# Designing an antibody Fv against a cold-shock protein

The target is a cold-shock protein from Pseudomonadota, a member of a family known for binding single-stranded nucleic acids.

Target sequence: MHTRVCVARGSRGRTHRIQHEVIKDMQYGTVKWFNDAKGFGFISPEDGSADVFVHFSAINAKGFRSLQEGQRVSYQLTQGPKGAQASEVTIAAEA

Starting Fv: VH: QVQLVQSGAEVKKPGASVKVSCKASGYTFTDYVISWVRQAPGQGLEWMGVIYPGGDKEYAQKLQGRVTMTTDTSTSTAYMELRSLRSDDTAVYYCARFDRSRTDVWGQGTTVTVSS VL: DIQMTQSPSSLSASVGDRVTITCRASEDIYIILSWYQQKPGKAPKLLIYAASTLQTGVPSRFSGSGSGTDFTLTISSLQPEDFATYYCQQFWTSYTFGQGTKLEIK

Modelled complex:
Amino acid sequence: MHTRVCVARGSRGRTHRIQHEVIKDMQYGTVKWFNDAKGFGFISPEDGSADVFVHFSAINAKGFRSLQEGQRVSYQLTQGPKGAQASEVTIAAEA
Amino acid sequence: QVQLVQSGAEVKKPGASVKVSCKASGYTFTDYVISWVRQAPGQGLEWMGVIYPGGDKEYAQKLQGRVTMTTDTSTSTAYMELRSLRSDDTAVYYCARFDRSRTDVWGQGTTVTVSS
Amino acid sequence: DIQMTQSPSSLSASVGDRVTITCRASEDIYIILSWYQQKPGKAPKLLIYAASTLQTGVPSRFSGSGSGTDFTLTISSLQPEDFATYYCQQFWTSYTFGQGTKLEIK
Repeated sequence: MHTRVCVARGSRGRTHRIQHEVIKDMQYGTVKWFNDAKGFGFISPEDGSADVFVHFSAINAKGFRSLQEGQRVSYQLTQGPKGAQASEVTIAAEA
Repeated sequence: QVQLVQSGAEVKKPGASVKVSCKASGYTFTDYVISWVRQAPGQGLEWMGVIYPGGDKEYAQKLQGRVTMTTDTSTSTAYMELRSLRSDDTAVYYCARFDRSRTDVWGQGTTVTVSS
Repeated sequence: DIQMTQSPSSLSASVGDRVTITCRASEDIYIILSWYQQKPGKAPKLLIYAASTLQTGVPSRFSGSGSGTDFTLTISSLQPEDFATYYCQQFWTSYTFGQGTKLEIK
């Protein structure tokens, strides 16, 4: 992930900061609830958008794939029939 | 080996009750849902209900009032009791372990025959 | 309870054929759907969970797709051991099965 900003004569003379970091497609949210028995739940996005469905198979973890209410997570959005659902869900550090 | 071993075949008259047992081994019994499923001769699978870790239950709507599911954690055994039996309750009854979206381990089945 | 409707109820096919079986939920169940194979006199065997995730040990000729209300099980090249009855099951609310699809040798 290195997007070298272009150089234009006279417009701006320095390499611009990378605007699309590794987190460009990354979303952050807090686990609203997760049902361990059925293996699914919802994430409340940090940007205030509608809750996002998460299935245990989308969790990036070894062993028992589970989430706990209140955990901060990162994830990618996938569009589903009822709206967005999460993929590549990873426990994230607190902001 | 994860196993579910069910009690033997039963022959019952209409109006009686049947209680099928399902003994689990090879895993931590209290970590998983037990699901009960039946299959009438030549017919499809019919979900009957589940019992969750901690003892909460969920029954199929058509069986509400006639079915009771319980567990004995000291013996790792699940039970399904069906009351007020009818001839259309004749079926093979399965217990199965539900592991988050997956019913991955099944008992051998228990044949229950209801006839006059 | 959510109703699950499978189509077709039965079909005949030859070894090597591509087979498609569908399952429709009476309401949106996201991806909370599994597929099972059952042979006569045996308990069902899990093939696919979460609509499209292949269970360990299941051949890759089996695949699942769909989300919401419409789901598909595909067998890409039918083998002799694949002649069986196939069921879908949802666990969004309750745990209901479809009525089954019997796959027979032609």

The site centres on exposed strand residues Phe40, Phe42, Phe53 and His55. Around them lie the Asp36–Gly39 segment, helical Phe56 and Ser57, and loops bearing Phe64, Arg65 and Lys82.

Binder residues carry H: (heavy) or L: (light), and target residues have no prefix. Numbering is sequential along each chain, without an antibody numbering scheme. All structures and binding outcomes here are computed, not measured. Each candidate is built from and compared with the incumbent, the best design so far.

## H:Phe98Tyr/L:Ile32Leu

True or false: H:Phe98Tyr/L:Ile32Leu weakens predicted binding.

Result: False. It strengthens, and this candidate becomes the incumbent. In CDR-H3, H:Tyr98 rests against Lys38, which phenylalanine only grazes. In CDR-L1, leucine keeps isoleucine's hydrophobic contacts with Phe40 and Phe53. H:Arg100 and H:Ser101 gain backbone hydrogen bonds to Ala37 and Lys38 respectively, while light-chain bonds to Lys38 and H:Arg100's bond to Arg65 disappear. Neither substitution can be credited alone.

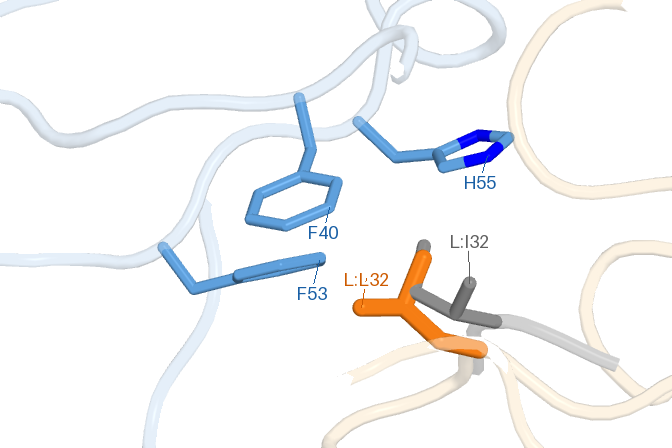
L:Ile32Leu beside Phe40, Phe53 and His55, with the old side chain gray, the new one orange and target residues blue. Dashes in these pictures mark polar contacts in a single prediction; the text goes by what most predictions agree on, which may be fewer bonds.

## H:Arg100Leu/L:Leu32Gln/L:Phe91Trp

Does H:Arg100Leu/L:Leu32Gln/L:Phe91Trp give the target a stronger predicted partner?

Result: No, a far weaker one, with no reliable pose. The incumbent's H:Arg100, in CDR-H3, lies against Lys38, Gly39, Phe56 and Phe64. Leucine shortens that reach, glutamine brings a polar amide to Phe40 and Phe53, and tryptophan enlarges a CDR-L3 residue at the edge of Phe40. Any of these could be responsible.

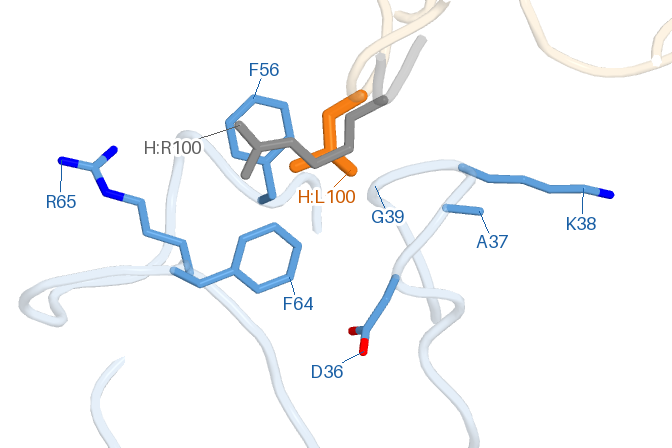
H:Arg100Leu overlaid on the incumbent's pose, near Asp36, Phe56 and Phe64.

## L:Tyr30Asp/L:Leu32Phe

Which direction does predicted binding move with L:Tyr30Asp/L:Leu32Phe?

Result: Sharply downward, and the model cannot place the binder confidently. CDR-L1's L:Tyr30 normally covers Phe42 and Phe53. A short, charged aspartate probably suits those rings poorly, and phenylalanine may crowd the space leucine fills beside Phe40.

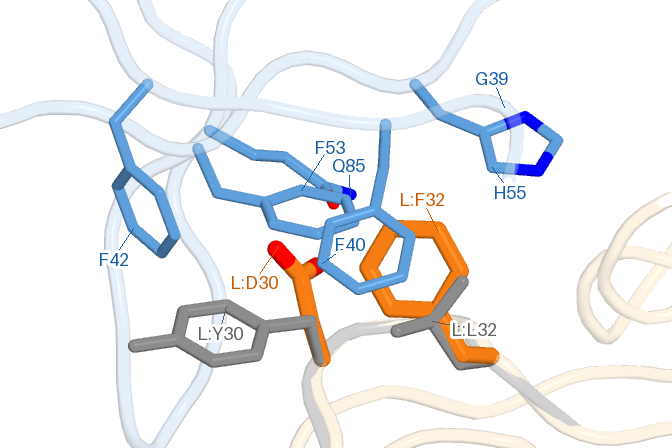
L:Tyr30Asp/L:Leu32Phe overlaid on the incumbent's pose, near Phe40, Phe42 and Phe53.

## L:Ile31Val/L:Leu32Met/L:Tyr95His

What happens to predicted affinity with L:Ile31Val/L:Leu32Met/L:Tyr95His?

Result: It falls steeply. The shorter L:Val31 keeps His55 but loses Phe53, and CDR-L3's L:His95 gives up tyrosine's faint contact with Lys38. Methionine retains Phe40 and Phe53, and L:Trp92 gains Phe53. These modest changes do not fully explain so large a drop.

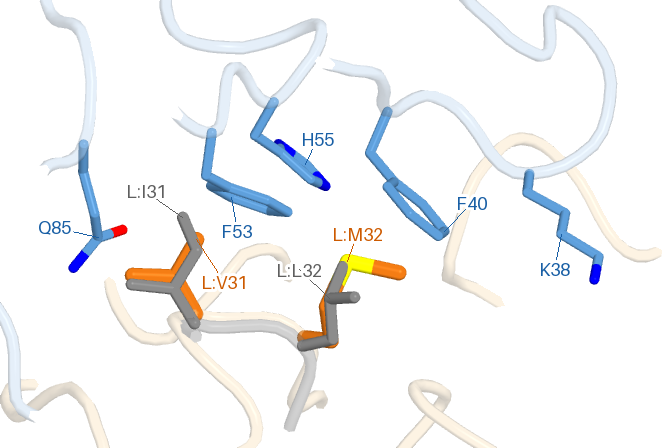
L:Ile31Val/L:Leu32Met beside Phe40, Phe53 and His55.

## H:Tyr98Asn/L:Asp28Ser/L:Ala50Leu

True or false: H:Tyr98Asn/L:Asp28Ser/L:Ala50Leu makes a weaker predicted binder.

Result: True. H:Asn98 loses Lys38, and CDR-L1's L:Ser28 loses Lys82, along with a charge that complements it. H:Arg100 trades its Ala37 backbone bond for one to Asp36, and H:Ser101 no longer bonds to Lys38. Fuller contact with His55 from CDR-L2's L:Leu50 apparently cannot compensate.

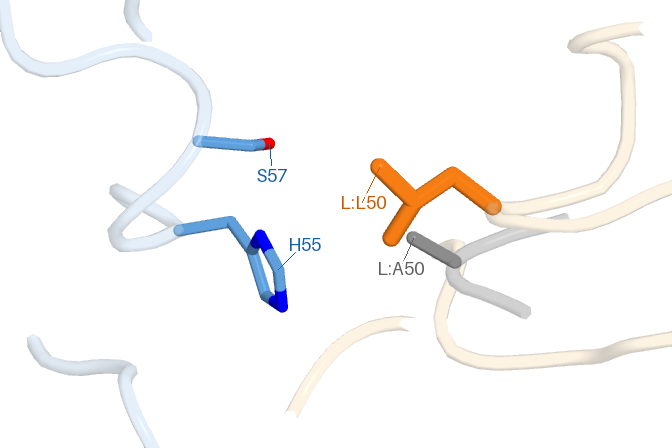
L:Ala50Leu beside His55 and Ser57.

## H:Arg100Trp

Is H:Arg100Trp expected to bind more strongly than the incumbent?

Result: No, far more weakly. Tryptophan keeps Gly39 and Phe56, touches Arg65 and bonds to the Asp36 backbone, but loses Lys38, Phe64 and the Ala37 backbone bond. This lone substitution suggests that a rigid, neutral ring cannot replace arginine's flexible, charged reach.

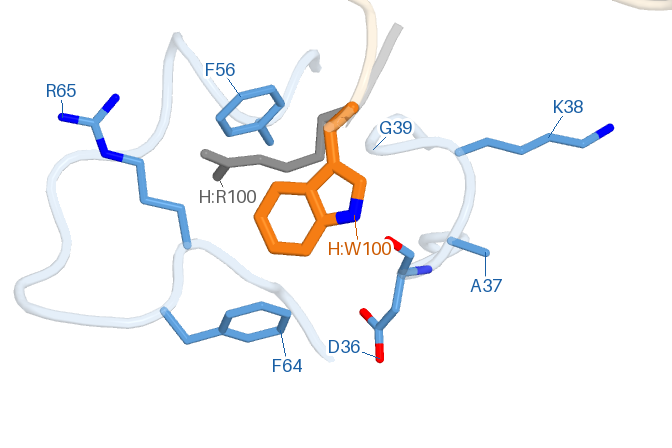
H:Arg100Trp near Asp36, Phe56 and Phe64, with the incumbent overlaid on the new pose.

## H:Ser101Asn/L:Asp28Asn/L:Leu32Arg

Which way does modelled binding go with H:Ser101Asn/L:Asp28Asn/L:Leu32Arg?

Result: Far downward, with no dependable pose. Asparagine enlarges the CDR-H3 serine that bonds to the Lys38 backbone, L:Asn28 removes a negative charge beside Lys82, and L:Arg32 brings a charge to Phe40 and Phe53. Their effects cannot be separated here.

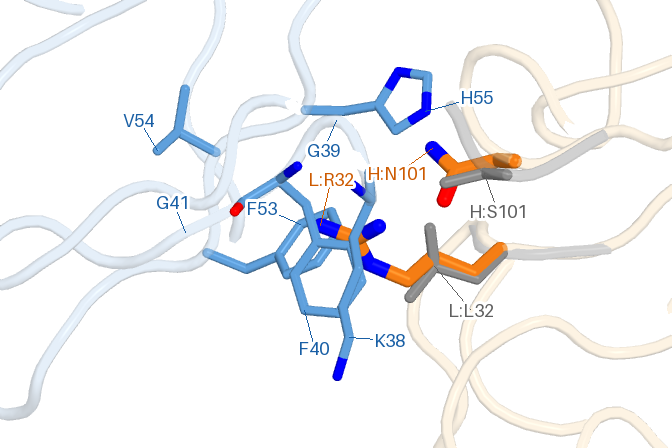
H:Ser101Asn/L:Leu32Arg overlaid on the incumbent's pose, near Lys38, Phe40 and Phe53.

## L:Thr53Leu

What happens to computed affinity when L:Thr53Leu is introduced?

Result: It rises, and the candidate becomes the incumbent. Threonine at this CDR-L2 position makes no lasting contact, whereas leucine just reaches Ser57. Extra nonpolar surface at the rim may help, though so faint a contact explains little.

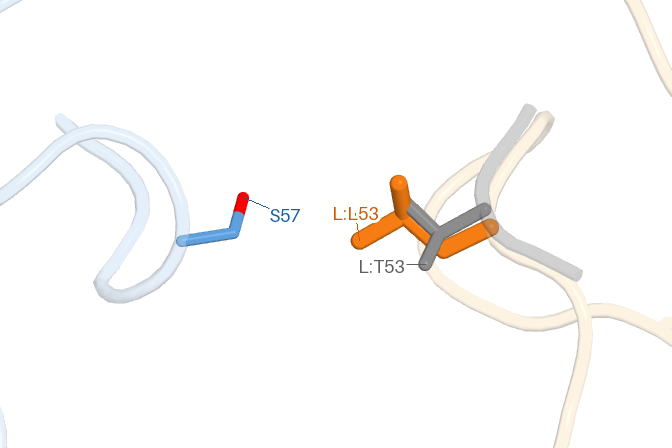
L:Thr53Leu beside Ser57.

## H:Arg100Gln/H:Ser101Asp/L:Leu53Phe

True or false: H:Arg100Gln/H:Ser101Asp/L:Leu53Phe lowers predicted binding.

Result: True, greatly, and no trustworthy pose emerges. Glutamine lacks arginine's length and charge, while aspartate puts a negative charge where serine bonds to His55 and the Lys38 backbone. Disturbing CDR-H3 is a plausible cause, but the bulkier L:Phe53 near Ser57 may contribute.

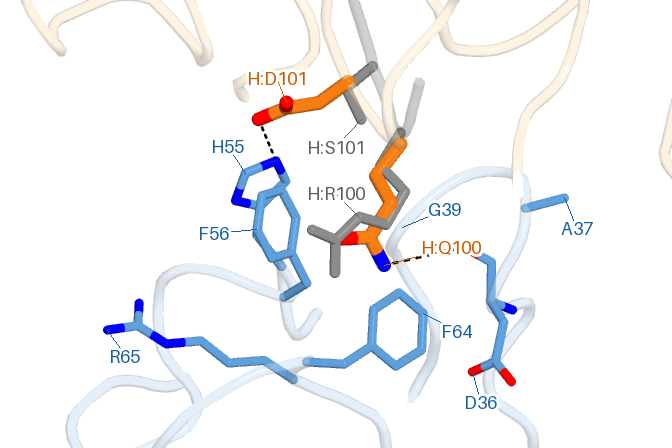
H:Arg100Gln/H:Ser101Asp near Asp36, His55, Phe56 and Phe64.

## H:Asp31Ser/L:Asp28Glu/L:Phe91Leu

Would H:Asp31Ser/L:Asp28Glu/L:Phe91Leu give the target a stronger modelled partner?

Result: Yes, and it becomes the incumbent. L:Glu28 keeps the Lys82 contact with a longer acidic side chain. L:Leu91 skims Phe40 as phenylalanine does, and CDR-H1 position 31 has no stable contact before or after. H:Arg100 gains a bond to the Asp36 backbone but stops packing against Lys38, and H:Ser101 loses its His55 bond. The contacts do not identify which substitution helps.

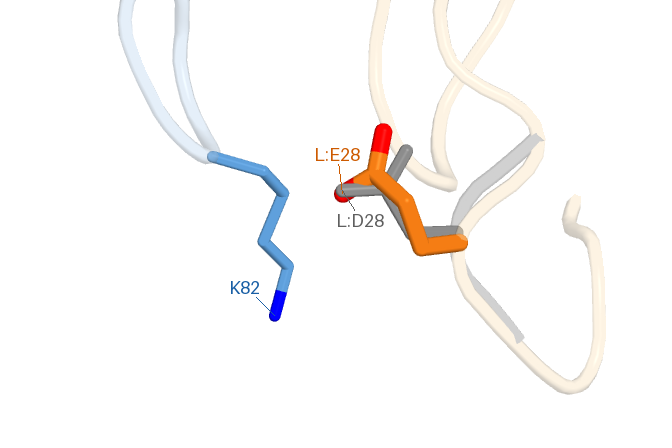
L:Asp28Glu beside Lys82, with the preceding design overlaid on the new pose.

## H:Ser101Tyr/L:Tyr30Met

Which direction does predicted binding take with H:Ser101Tyr/L:Tyr30Met?

Result: Steeply downward. H:Tyr101 meets Phe56 but forfeits serine's bonds to the Lys38 backbone, and both H:Tyr52 and H:Arg100 lose their hold on Ala37. L:Met30 still covers Phe42 and Phe53, and the light chain gains contacts with Gln85 and Phe53. The pattern suggests that the larger residue displaces CDR-H3, though methionine may share the blame.

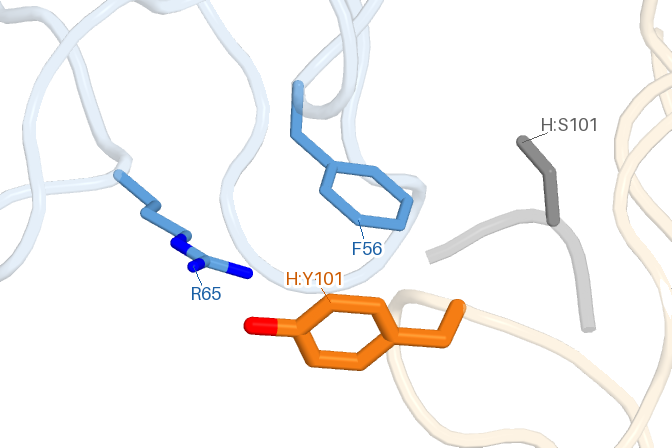
H:Ser101Tyr near Phe56 and Arg65, with the incumbent overlaid on the new pose.

## L:Tyr30Arg

What does L:Tyr30Arg do to predicted affinity?

Result: It falls. Arginine still lies against Phe42 and Phe53, but probably matches them less well than an aromatic ring does. Across the interface, H:Arg100 loses its bonds to the Asp36 and Arg65 backbones, while H:Ser101 regains His55.

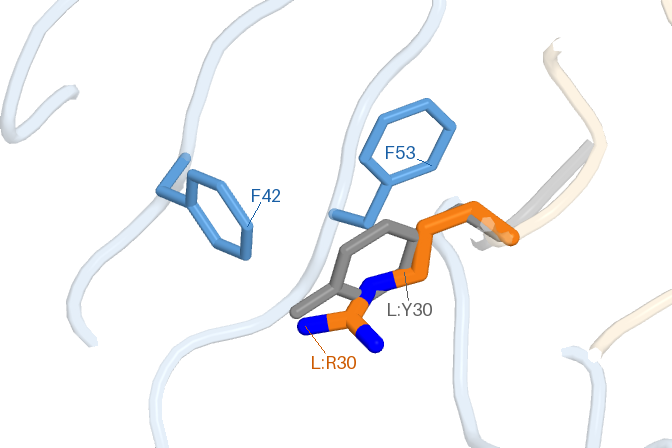
L:Tyr30Arg beside Phe42 and Phe53.

## L:Leu32Arg

True or false: L:Leu32Arg alone weakens computed binding.

Result: True, severely, leaving no credible pose. The spot against Phe40 and Phe53 appears to need a compact hydrophobic side chain rather than a long, charged one. This substitution could by itself account for the earlier decline of the candidate containing it.

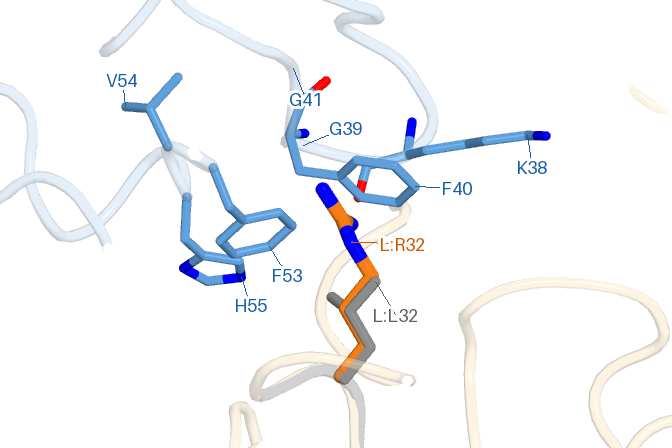
L:Leu32Arg overlaid on the incumbent's pose, near Phe40, Phe53 and His55.

## H:Glu58Asp/H:Arg100Ser

Is H:Glu58Asp/H:Arg100Ser predicted to be a stronger partner than the incumbent?

Result: No, a much weaker one. In CDR-H2, the shorter H:Asp58 loses glutamate's salt bridge to Lys38. H:Ser100 keeps Phe56 and the bonds to the Asp36 and Ala37 backbones, but loses Gly39, Phe64, the Arg65 bond and the Asp36 salt bridge. H:Ser101 gains a His55 bond, which seems a poor exchange for the lost charge pairing.

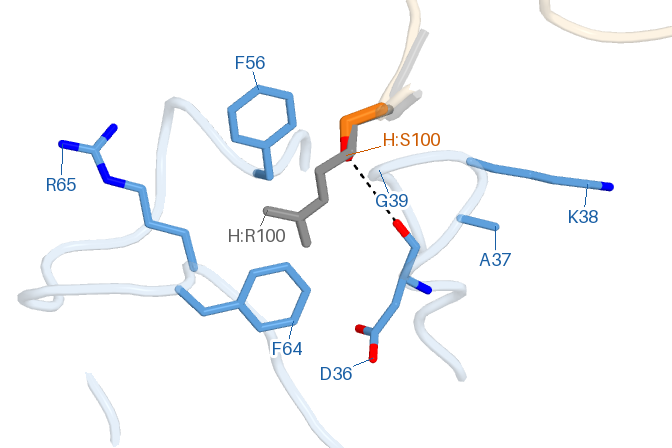
H:Arg100Ser near Asp36, Ala37, Phe56 and Phe64.

## H:Val33Trp/H:Asp99Asn/H:Ser101Tyr

Where does modelled binding move with H:Val33Trp/H:Asp99Asn/H:Ser101Tyr?

Result: Far downward. CDR-H1's H:Trp33 presses on Ala37, which valine only brushes, but H:Asn99 loses aspartate's slight touch there and H:Tyr101 gives up the Lys38 bonds. H:Tyr52 loses Ala37, and the H:Glu58 salt bridge breaks. Added bulk may push the heavy chain off this loop.

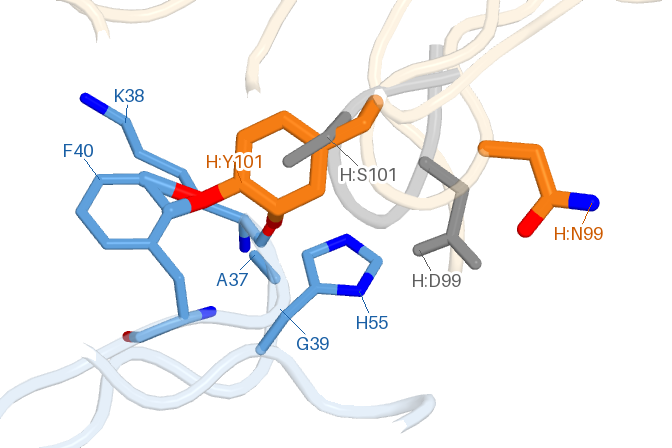
H:Asp99Asn/H:Ser101Tyr near Ala37, Lys38 and His55.

## H:Asp99Ile/H:Ser101Ile/L:Glu28Tyr

What happens to expected affinity with H:Asp99Ile/H:Ser101Ile/L:Glu28Tyr?

Result: It drops sharply. H:Ile99 sits more firmly against Ala37, H:Ile101 meets His55, and H:Arg100 regains Lys38. L:Tyr28 keeps Lys82 and bonds to the Gly83 backbone. However, serine's bonds to Lys38 and the acidic charge beside Lys82 are gone, and the added packing apparently cannot replace them.

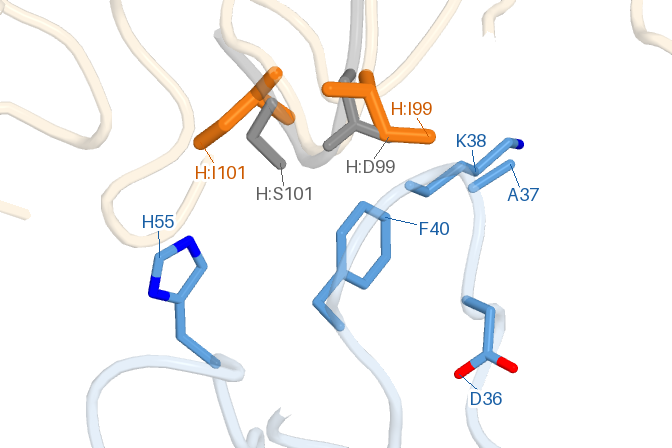
H:Asp99Ile/H:Ser101Ile near Ala37, Lys38 and His55.

## The resulting design

The best design carries H:Asp31Ser/H:Phe98Tyr/L:Asp28Glu/L:Ile32Leu/L:Thr53Leu/L:Phe91Leu. It is predicted to bind far better than the starting Fv, with a confidently modelled interface.

Final Fv: VH: QVQLVQSGAEVKKPGASVKVSCKASGYTFTSYVISWVRQAPGQGLEWMGVIYPGGDKEYAQKLQGRVTMTTDTSTSTAYMELRSLRSDDTAVYYCARYDRSRTDVWGQGTTVTVSS VL: DIQMTQSPSSLSASVGDRVTITCRASEEIYILLSWYQQKPGKAPKLLIYAASLLQTGVPSRFSGSGSGTDFTLTISSLQPEDFATYYCQQLWTSYTFGQGTKLEIK

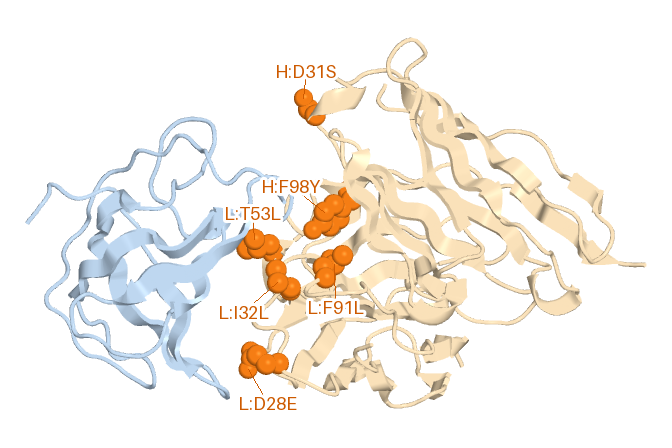
The final complex, with the target pale blue, the binder pale orange and side chains that differ from the start as orange spheres.

## What this target wants

On the aromatic face, the predictions favor hydrophobic cover from the light chain: aromatic L:Tyr30 on Phe42 and Phe53, branched L:Ile31 on Phe53 and His55, compact L:Leu32 on Phe40 and Phe53, and L:Trp92, never varied, on Phe40 and Phe42. At the rim they favor L:Leu53 near Ser57 and, less certainly, an acidic residue facing Lys82.

Around Asp36–Gly39, they favor polar partners from the heavy chain. Long, positive H:Arg100 pairs with Asp36, bonds to the target backbone and spans Phe56 and Phe64. Small H:Ser101 bonds to the Lys38 backbone, while H:Glu58 pairs with that lysine's charge and H:Tyr52 and H:Tyr98 lie against it.

The predictions argue against replacing H:Arg100 or putting arginine at L:30 or L:32. They also disfavor enlarging H:Ser101, although that is only tested alongside other substitutions. Extra packing is not expected to help when it costs the backbone hydrogen bonds and salt bridges around Lys38.